Designing a minibinder for an AimR family pheromone receptor

This site asks a binder to cover greasy and aromatic side chains that lie among lysines and arginines, burying the former without stranding the charges of the latter. The mostly helical surface belongs to an AimR family lysis-lysogeny pheromone receptor from the Bacillus cereus group, and the sequence may be just one domain of it. All structures and binding outcomes here are computer predictions, not measurements.

Target sequence: SRQVLRDFKILNKRIENLQCKIEKISNKFIRDLYSNRVKEWYAYALLMDEQIEKSREVCHSILNVYDDHGYLHLLKVSALGYLGESYVDNYVQAIWYLNKGITLLNQCQFEKAQNRKKDFLNMRSYLRMIHGKDMHDLQIYDEGEWSLYYIVTGNRERAIRILRNRELTDGSLSPMKLCYLGWALEDKEILKKSIELFCSQGCKFYSYLPRKMLVDINKNGIIYTGDAK

Starting binder: GKKEDERDEDLEKYFEKFAEKYFKNPEDIIKALEEFEFVDLNKDQFKDLKKFLKKNLGEEDLKLILEIFLELYYIDYFF

This is the structural model for those sequences.
Amino acid sequence: SRQVLRDFKILNKRIENLQCKIEKISNKFIRDLYSNRVKEWYAYALLMDEQIEKSREVCHSILNVYDDHGYLHLLKVSALGYLGESYVDNYVQAIWYLNKGITLLNQCQFEKAQNRKKDFLNMRSYLRMIHGKDMHDLQIYDEGEWSLYYIVTGNRERAIRILRNRELTDGSLSPMKLCYLGWALEDKEILKKSIELFCSQGCKFYSYLPRKMLVDINKNGIIYTGDAK
Amino acid sequence: GKKEDERDEDLEKYFEKFAEKYFKNPEDIIKALEEFEFVDLNKDQFKDLKKFLKKNLGEEDLKLILEIFLELYYIDYFF
Repeated sequence: SRQVLRDFKILNKRIENLQCKIEKISNKFIRDLYSNRVKEWYAYALLMDEQIEKSREVCHSILNVYDDHGYLHLLKVSALGYLGESYVDNYVQAIWYLNKGITLLNQCQFEKAQNRKKDFLNMRSYLRMIHGKDMHDLQIYDEGEWSLYYIVTGNRERAIRILRNRELTDGSLSPMKLCYLGWALEDKEILKKSIELFCSQGCKFYSYLPRKMLVDINKNGIIYTGDAK
Repeated sequence: GKKEDERDEDLEKYFEKFAEKYFKNPEDIIKALEEFEFVDLNKDQFKDLKKFLKKNLGEEDLKLILEIFLELYYIDYFF
């Protein structure tokens, strides 16, 4: 996997160099397009480096771009997704941004938009499950989130079986699936490994979940309810 | 694999060949923009966009777009 955020200083320098080149483009439409393309990438990089407020500012900059013709729909959808993720501790706000993204994607018929919609629905289901809210009619499109569903509904043996089978097939687990495995097994060492992998792969932000699970185990154990929060 | 500096040089040459293949003229750039940047436009919208870009896109802008695309693709590939 990519470790794009490990050297954020080098990355930021490359982004600055790109922005200088983009500013030289005489065609306003193309200049604006690439400016927002770089901002999309930068917003994600900032979020993963836990520079939350800066990431949100960049996302809002993308959303404020005037786009009568809808040429920038997918860029704006990306910004809404990052904003939603950035509010992981504020369920109402996170869901509001994700629902805005889904509404925008519903206005688009092409395959790329519909694939992105599945990602948003899966992310919304993820947030519902980790907060134990609005668990009715979850729309899950990813094996990892299915295992999370079984964990939070008390079927952790089924979740473990899914995750172990994936590990056997792939030879390893993604850091998020490793987090789910450690959660289901209440295994501190697996959770620590998940944190290590998130950080080494440049996705430091996502380590919030295995860190929370470690805290919960150390205090009172992990609570397995769909309504607990 | 290769040492980091040798890898970077090989990949830079790869992206230069990639760019030469896909960015020879405005039509190739428009296709790349469609594939990577734009929502799928209806036939009339895309025709209007192509006409606008062909009329307004100069040689210096084409060169800058190529350089920008290579850097974005390189970042996406390695970071």

The 79-residue binder initially lays its fourth helix along target L18, I22, I25 and Y34, with acidic side chains reaching target R14 and K21. Its third helix meets target F29 and I30, and the preceding loop touches target L33, R37, Y71 and F110. Each candidate makes one or more swaps in the parent sequence, meaning the best binder so far, and is compared with it.

Carrying F38Y, D61L and E71Q, the binder is predicted to interact with the target more weakly than the parent sequence does. No reliable pose emerges. In the parent, F38 rests on target L33, D61 hydrogen bonds to target S26 and the N27 backbone, and E71 pairs with target R14. Leucine cannot make those hydrogen bonds and glutamine has no charge, so lost polar contacts are a plausible cause.

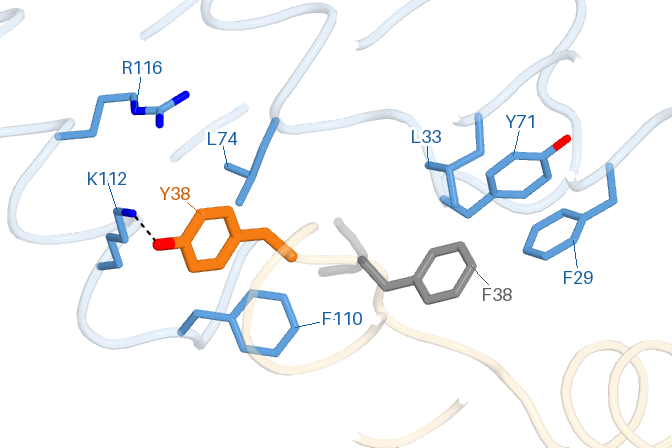
F38Y is shown near target L33, Y71 and F110, with the old side chain gray, the new one orange and target residues blue. The close-ups each come from a single predicted structure, whose polar contacts are dashed; the text counts only contacts that most of the models share.

The L33H, F38M, I68V variant is predicted to bind better. Binder H33 keeps leucine's contact with target Y34, adds a hydrogen bond to it and reaches target L33. The flexible M38 spreads from target L33 to Y34 and R37, while the smaller V68 stays on target L18, K21, I22 and Y34 but leaves I25. Fuller coverage around target Y34 may be the benefit, though no swap is isolated. All three enter the parent sequence.

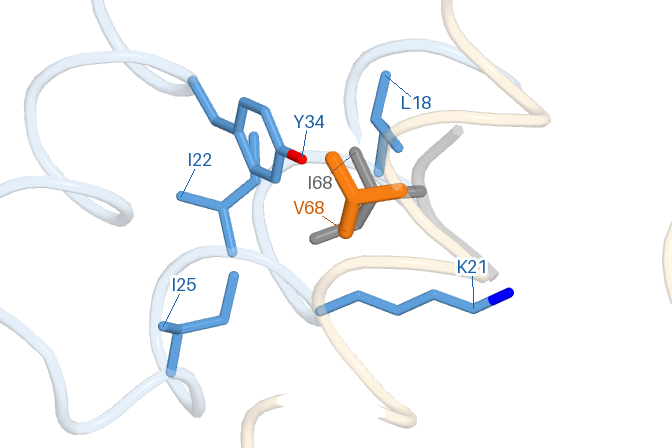
I68V is shown with target L18, K21, I22, I25 and Y34.

With M38G alone, predicted binding is diminished. Methionine lies across target L33, Y34 and R37, and the glycine variant cannot be placed with confidence. Removing the side chain probably uncovers this patch and may also loosen the binder's loop.

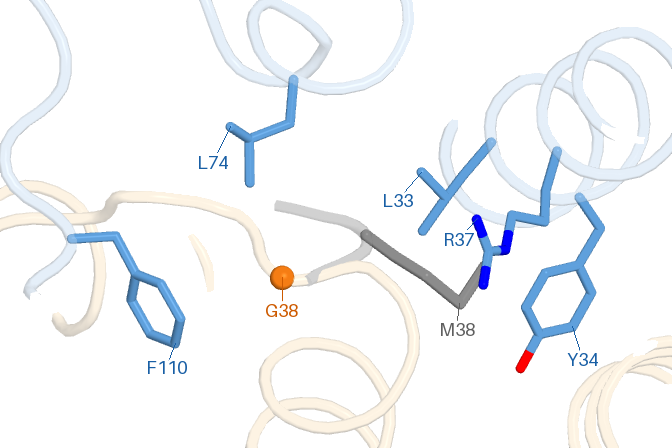
M38G, laid onto the earlier design's pose, is shown with target L33, Y34 and R37.

After E34T, L53Y and L72H, the binder is expected to lose affinity relative to the parent sequence, and its position becomes uncertain. Before the swaps, E34 touches target F110, L53 grazes target N27 and I30, and L72 sits against target L18, Y34 and R37. A polar histidine may suit that largely greasy spot poorly, but either other swap could contribute.

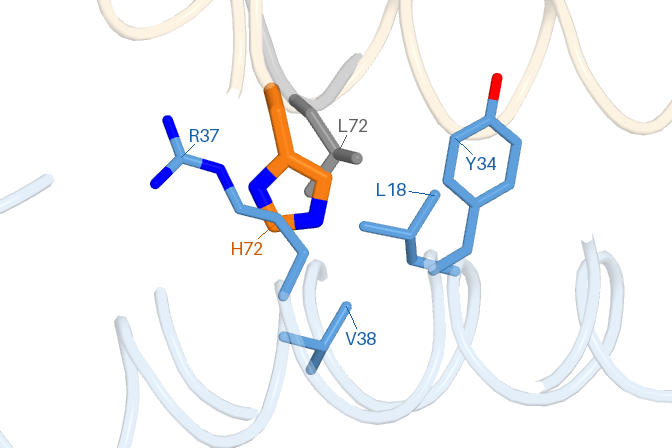
L72H, overlaid on the earlier design's pose, is shown with target L18, Y34, R37 and V38.

Carrying E67K, F69E and F79Y, the binder forms a predicted interaction that about matches the parent's. Position 67 only brushes target K21 with either charge. E69 turns a glancing contact with target Y34 into a hydrogen bond and pairs with target R37, while Y79 extends from target W41 to R6, D7, F8 and L11. However, the pose shifts and binder H33 loses target L33 and Y34, perhaps cancelling the gains. The parent sequence stays.

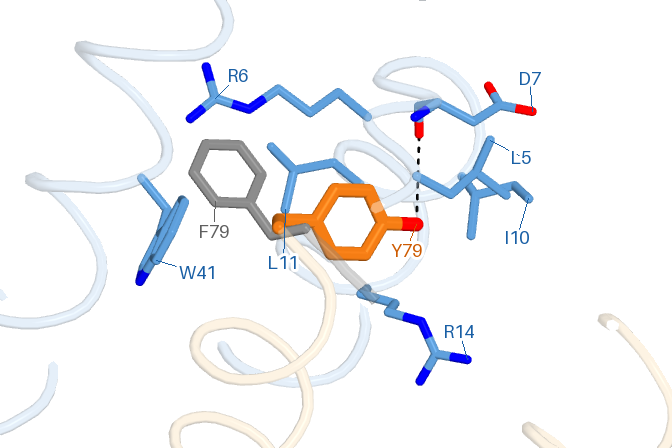
F79Y is shown with target R6, D7, L11 and W41.

The M38G, N56K, L64I variant is predicted to bind worse, with no dependable pose. It again strips the methionine from target L33, Y34 and R37, and alters N56, which has a backbone hydrogen bond to target N27, and L64, which lies on target K24 and I25. Since M38G is unfavorable alone, it may be enough to explain the result.

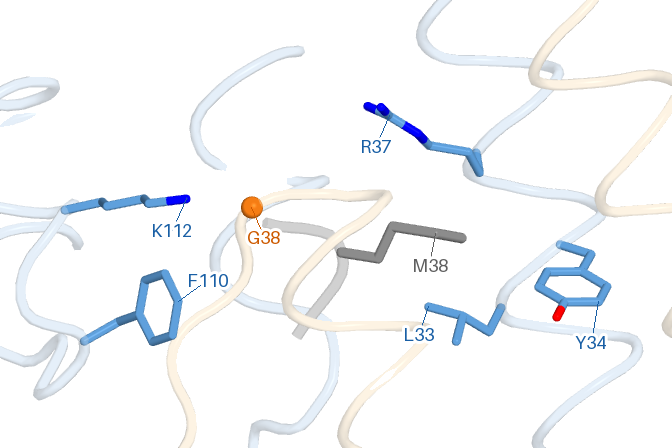
M38G is superimposed on the earlier design's pose beside target L33, Y34, R37 and F110.

With L64F, modelled binding is sharply diminished. Leucine fits against target K24 and I25, whereas the phenylalanine variant finds no convincing placement. This single swap suggests that being hydrophobic is not enough here, and that a rigid ring is the wrong shape for the space.

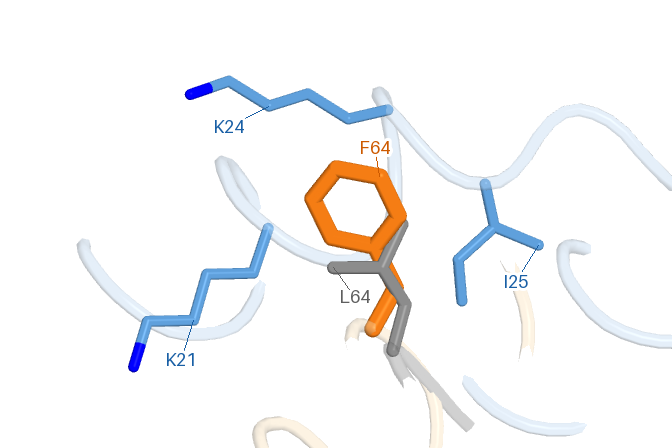
L64F is shown with target K21, K24 and I25.

After L41W, L53F and F69K, predicted affinity falls below that of the parent sequence. L41 originally rests on target Y71, while L53 skims target N27 and I30 and F69 skims target Y34. The new pose is unresolved, so crowding by the larger rings and an added positive charge on a basic surface both remain conjecture.

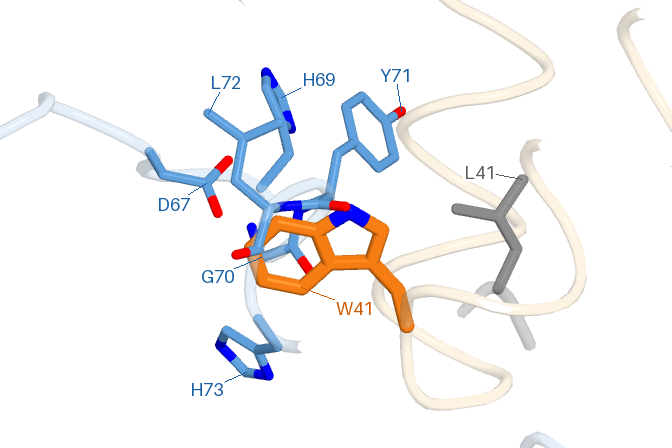
L41W, laid onto the earlier design's pose, is shown with target H69, G70 and Y71.

Carrying E35S, D48S and E71F, the binder is predicted to form a much weaker interaction, without a trustworthy pose. The parent's E35 and D48 make only marginal contact with target K112 and Y71, respectively, but E71 forms a salt bridge with target R14 and lies on L18. Every swap removes a negative charge, which probably matters opposite so many basic residues.

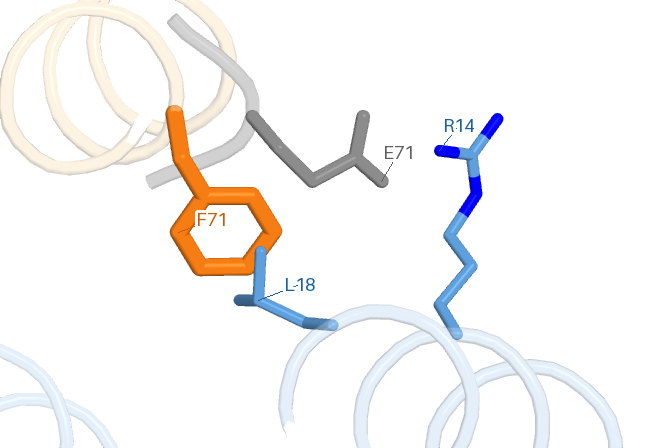
E71F, overlaid on the earlier design's pose, is shown with target R14 and L18.

The F52Y variant is predicted to bind far better. Phenylalanine hardly reaches target N27 and F29, whereas tyrosine hydrogen bonds to N27. The added hydroxyl seems to give the ring a polar partner at the edge of the greasy patch. Elsewhere, binder E71 moves its salt bridge from target R14 to K21. F52Y joins the parent sequence.

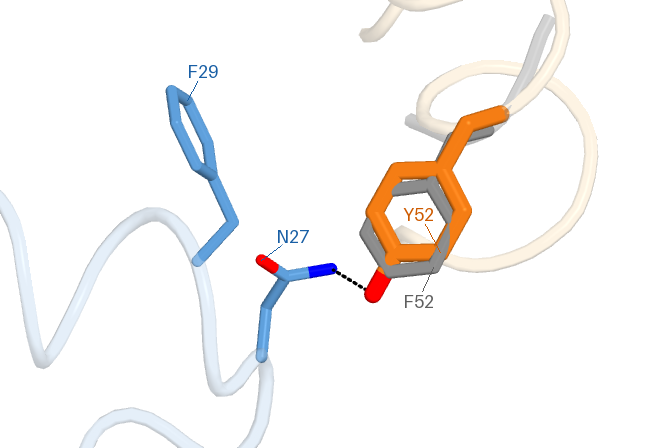
F52Y is shown with target N27 and F29.

With D8F, P26Q and L64I, predicted binding is greatly diminished. Binder positions 8 and 26 have no consistent target contact before or after, and I64 keeps target K24 and I25 while adding K21. Farther away, binder H33 and M38 leave target L33, and E37 loses its salt bridge to target R116. The contacts at the swapped positions do not explain the drop.

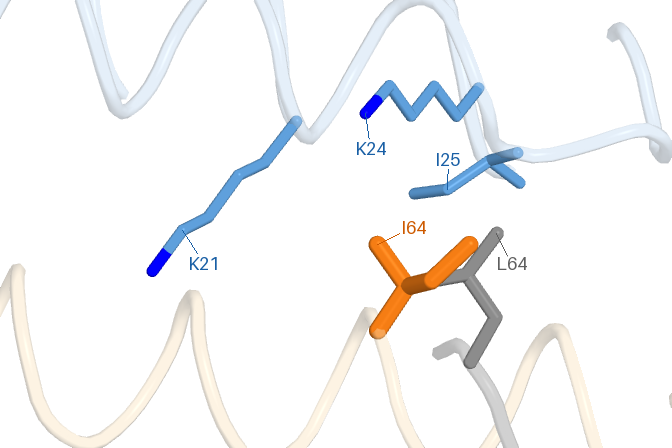
L64I is shown with target K21, K24 and I25.

After D8F, N56K and F78N, the binder is expected to show a large loss in affinity. Position 8 stays clear of the target, and position 56 remains on the fringe of target N27. N78 settles on target R2 and L5, where phenylalanine only grazes V4 and L5. Binder I65 loses target I25, but such modest changes give no clear account of the result.

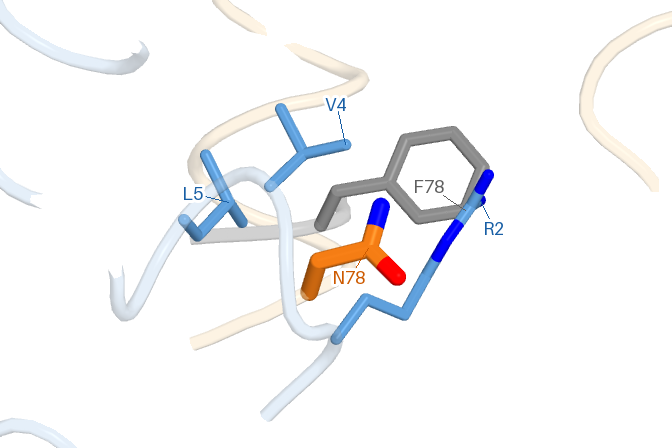
F78N is shown with target R2, V4 and L5.

Carrying F36V, Y74W and F78N, the binder forms a stronger predicted interaction than the parent sequence. V36 makes a backbone hydrogen bond to target R37, which phenylalanine only brushes. W74 lies against target R14, where tyrosine has no lasting contact, and a broad indole ring is a good partner for arginine. N78 remains peripheral, near target R2 and L5. The credit cannot be divided, and all three swaps are carried forward.

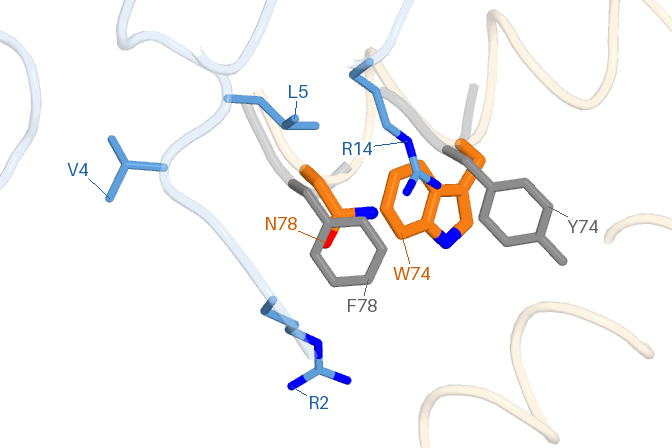
F78N and Y74W are shown with target R2, V4, L5 and R14.

The E37M, M38G, V39I variant is predicted to bind far worse. Binder E37 gives up target K112 and its salt bridge with R116, and the methionine replacing it turns to target Y34 and R37. G38 abandons target L33, Y34 and R37, while I39 keeps valine's contact with target L33. A methionine one position earlier apparently fails to make up for these losses.

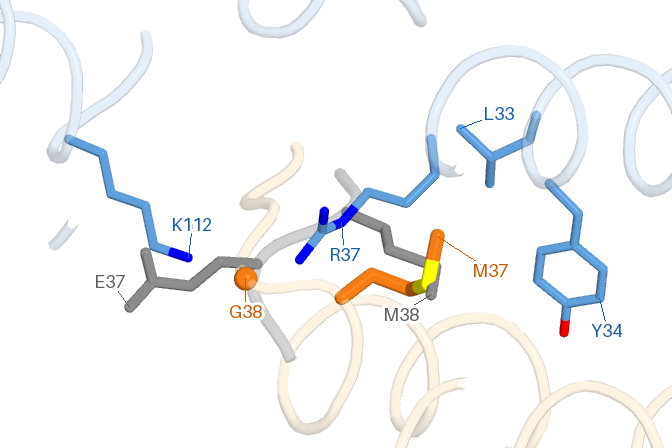
E37M and M38G are shown with target L33, Y34, R37 and K112, with the old binder laid onto the new pose.

With D8F alone, computed binding is greatly diminished. Neither side chain holds a target contact, yet the pose shifts: binder H33 leaves target L33, and the backbone hydrogen bonds to target K112 and R37 disappear. The effect looks indirect, perhaps through the binder's first helix or its overall charge. This swap could also account for both earlier candidates that contain it.

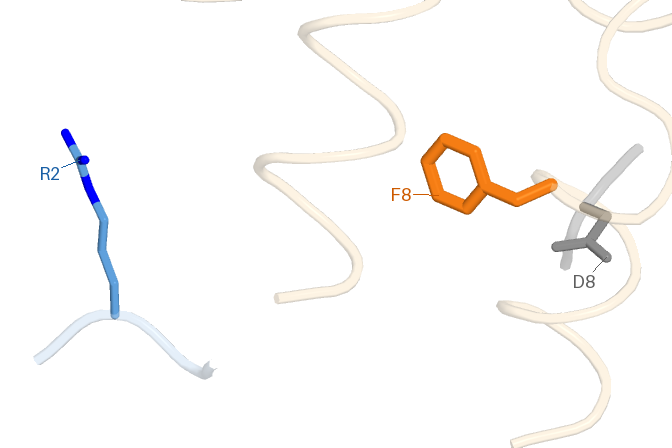
D8F is shown with target R2.

After R7D, V39I and I65L, the binder is predicted to have lower affinity than the parent sequence. Position 7 stays out of steady contact. I39 trades target L33 for a faint touch on Y34, and L65 keeps target I30 and Y34 but loses I25. Although other binder residues gain target I30, these conservative swaps may fit the hydrophobic surface less closely.

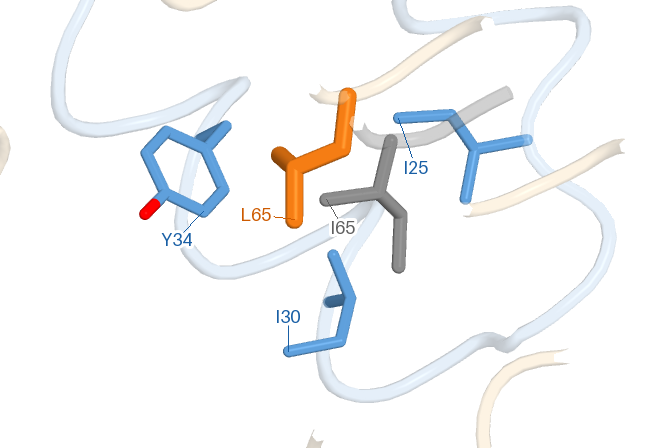
I65L is shown with target I25, I30 and Y34.

Carrying F69I, D76E and F79L, the binder makes a weaker modelled interaction. I69 retains target Y34. The longer E76 exchanges a salt bridge with target R37 for one with K112 and touches W41. L79 keeps target R6, W41 and Y44 but trades L11 for L5. Binder H33 also stops resting on target L33 and Y34, so the new contacts may come at the expense of more useful ones.

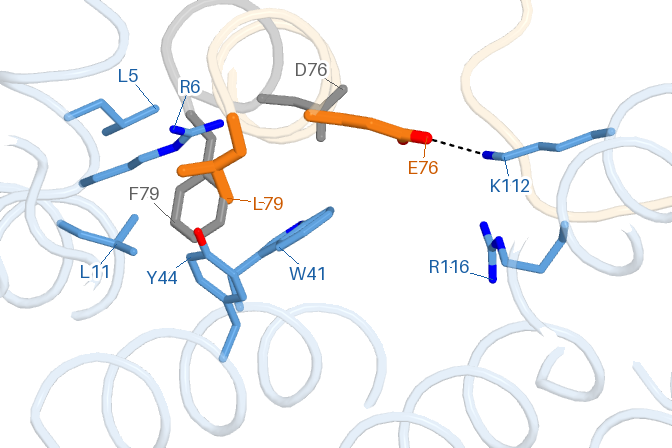
F79L and D76E are shown with target R6, L11, W41, Y44 and K112.

The D8V, L57W, E67Y variant is predicted to bind far worse, and its placement is unreliable. In the parent, L57 touches target N27, E67 forms a salt bridge with target K21, and D8 has no stable partner. Losing the bridge may hurt, although E67K is tolerated in an earlier combination where that contact is faint. Replacing D8 and adding a bulky tryptophan are also suspects.

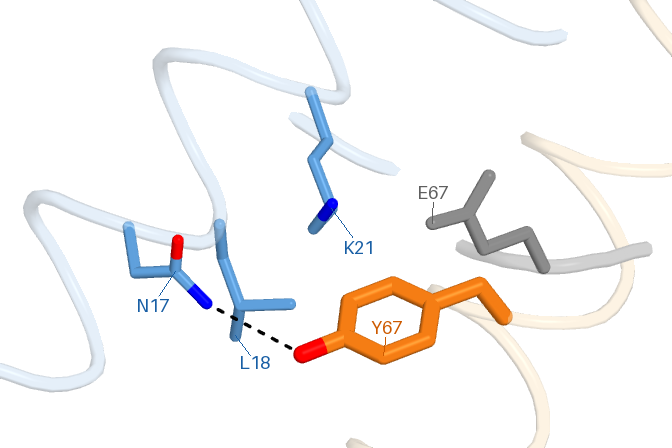
E67Y is shown with target N17, L18 and K21.

The best design overall carries L33H, F36V, F38M, F52Y, I68V, Y74W and F78N. It has a confidently modelled interface and is predicted to bind far better than the starting binder.

Final binder: GKKEDERDEDLEKYFEKFAEKYFKNPEDIIKAHEEVEMVDLNKDQFKDLKKYLKKNLGEEDLKLILEVFLELYWIDYNF

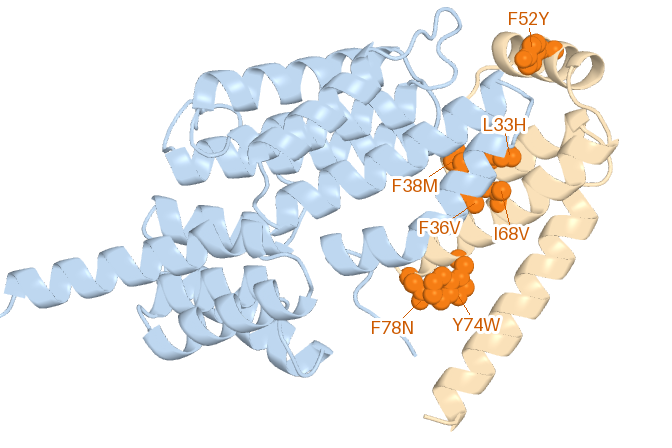
The final complex has the target in pale blue, the binder in pale orange and side chains that differ from the start as orange spheres.

The predictions favor a core of aliphatic side chains at binder positions 64, 65, 68 and 72, covering target L18, I22, I25 and Y34. Beside it they favor H33 hydrogen bonding to target Y34 and M38 spanning target L33, Y34 and R37. Tyrosine at 52 is the clearest single gain, although its hydrogen bond to target N27 does not persist in the final model, where it rests on target F29. Binder W74 on target R14 and F79 on target L11, W41 and Y44 complete the aromatic contacts, with less direct evidence.

Around this core, the predictions favor acidic residues: binder E37 opposite target R116, E67 and E71 opposite target K21, D76 opposite target R37, and D61 hydrogen bonding to target S26. Support for these comes from the modelled contacts and combined swaps. The best-supported changes to avoid are glycine at binder position 38, phenylalanine at 64, and phenylalanine in place of D8, even though that residue makes no steady contact with the target.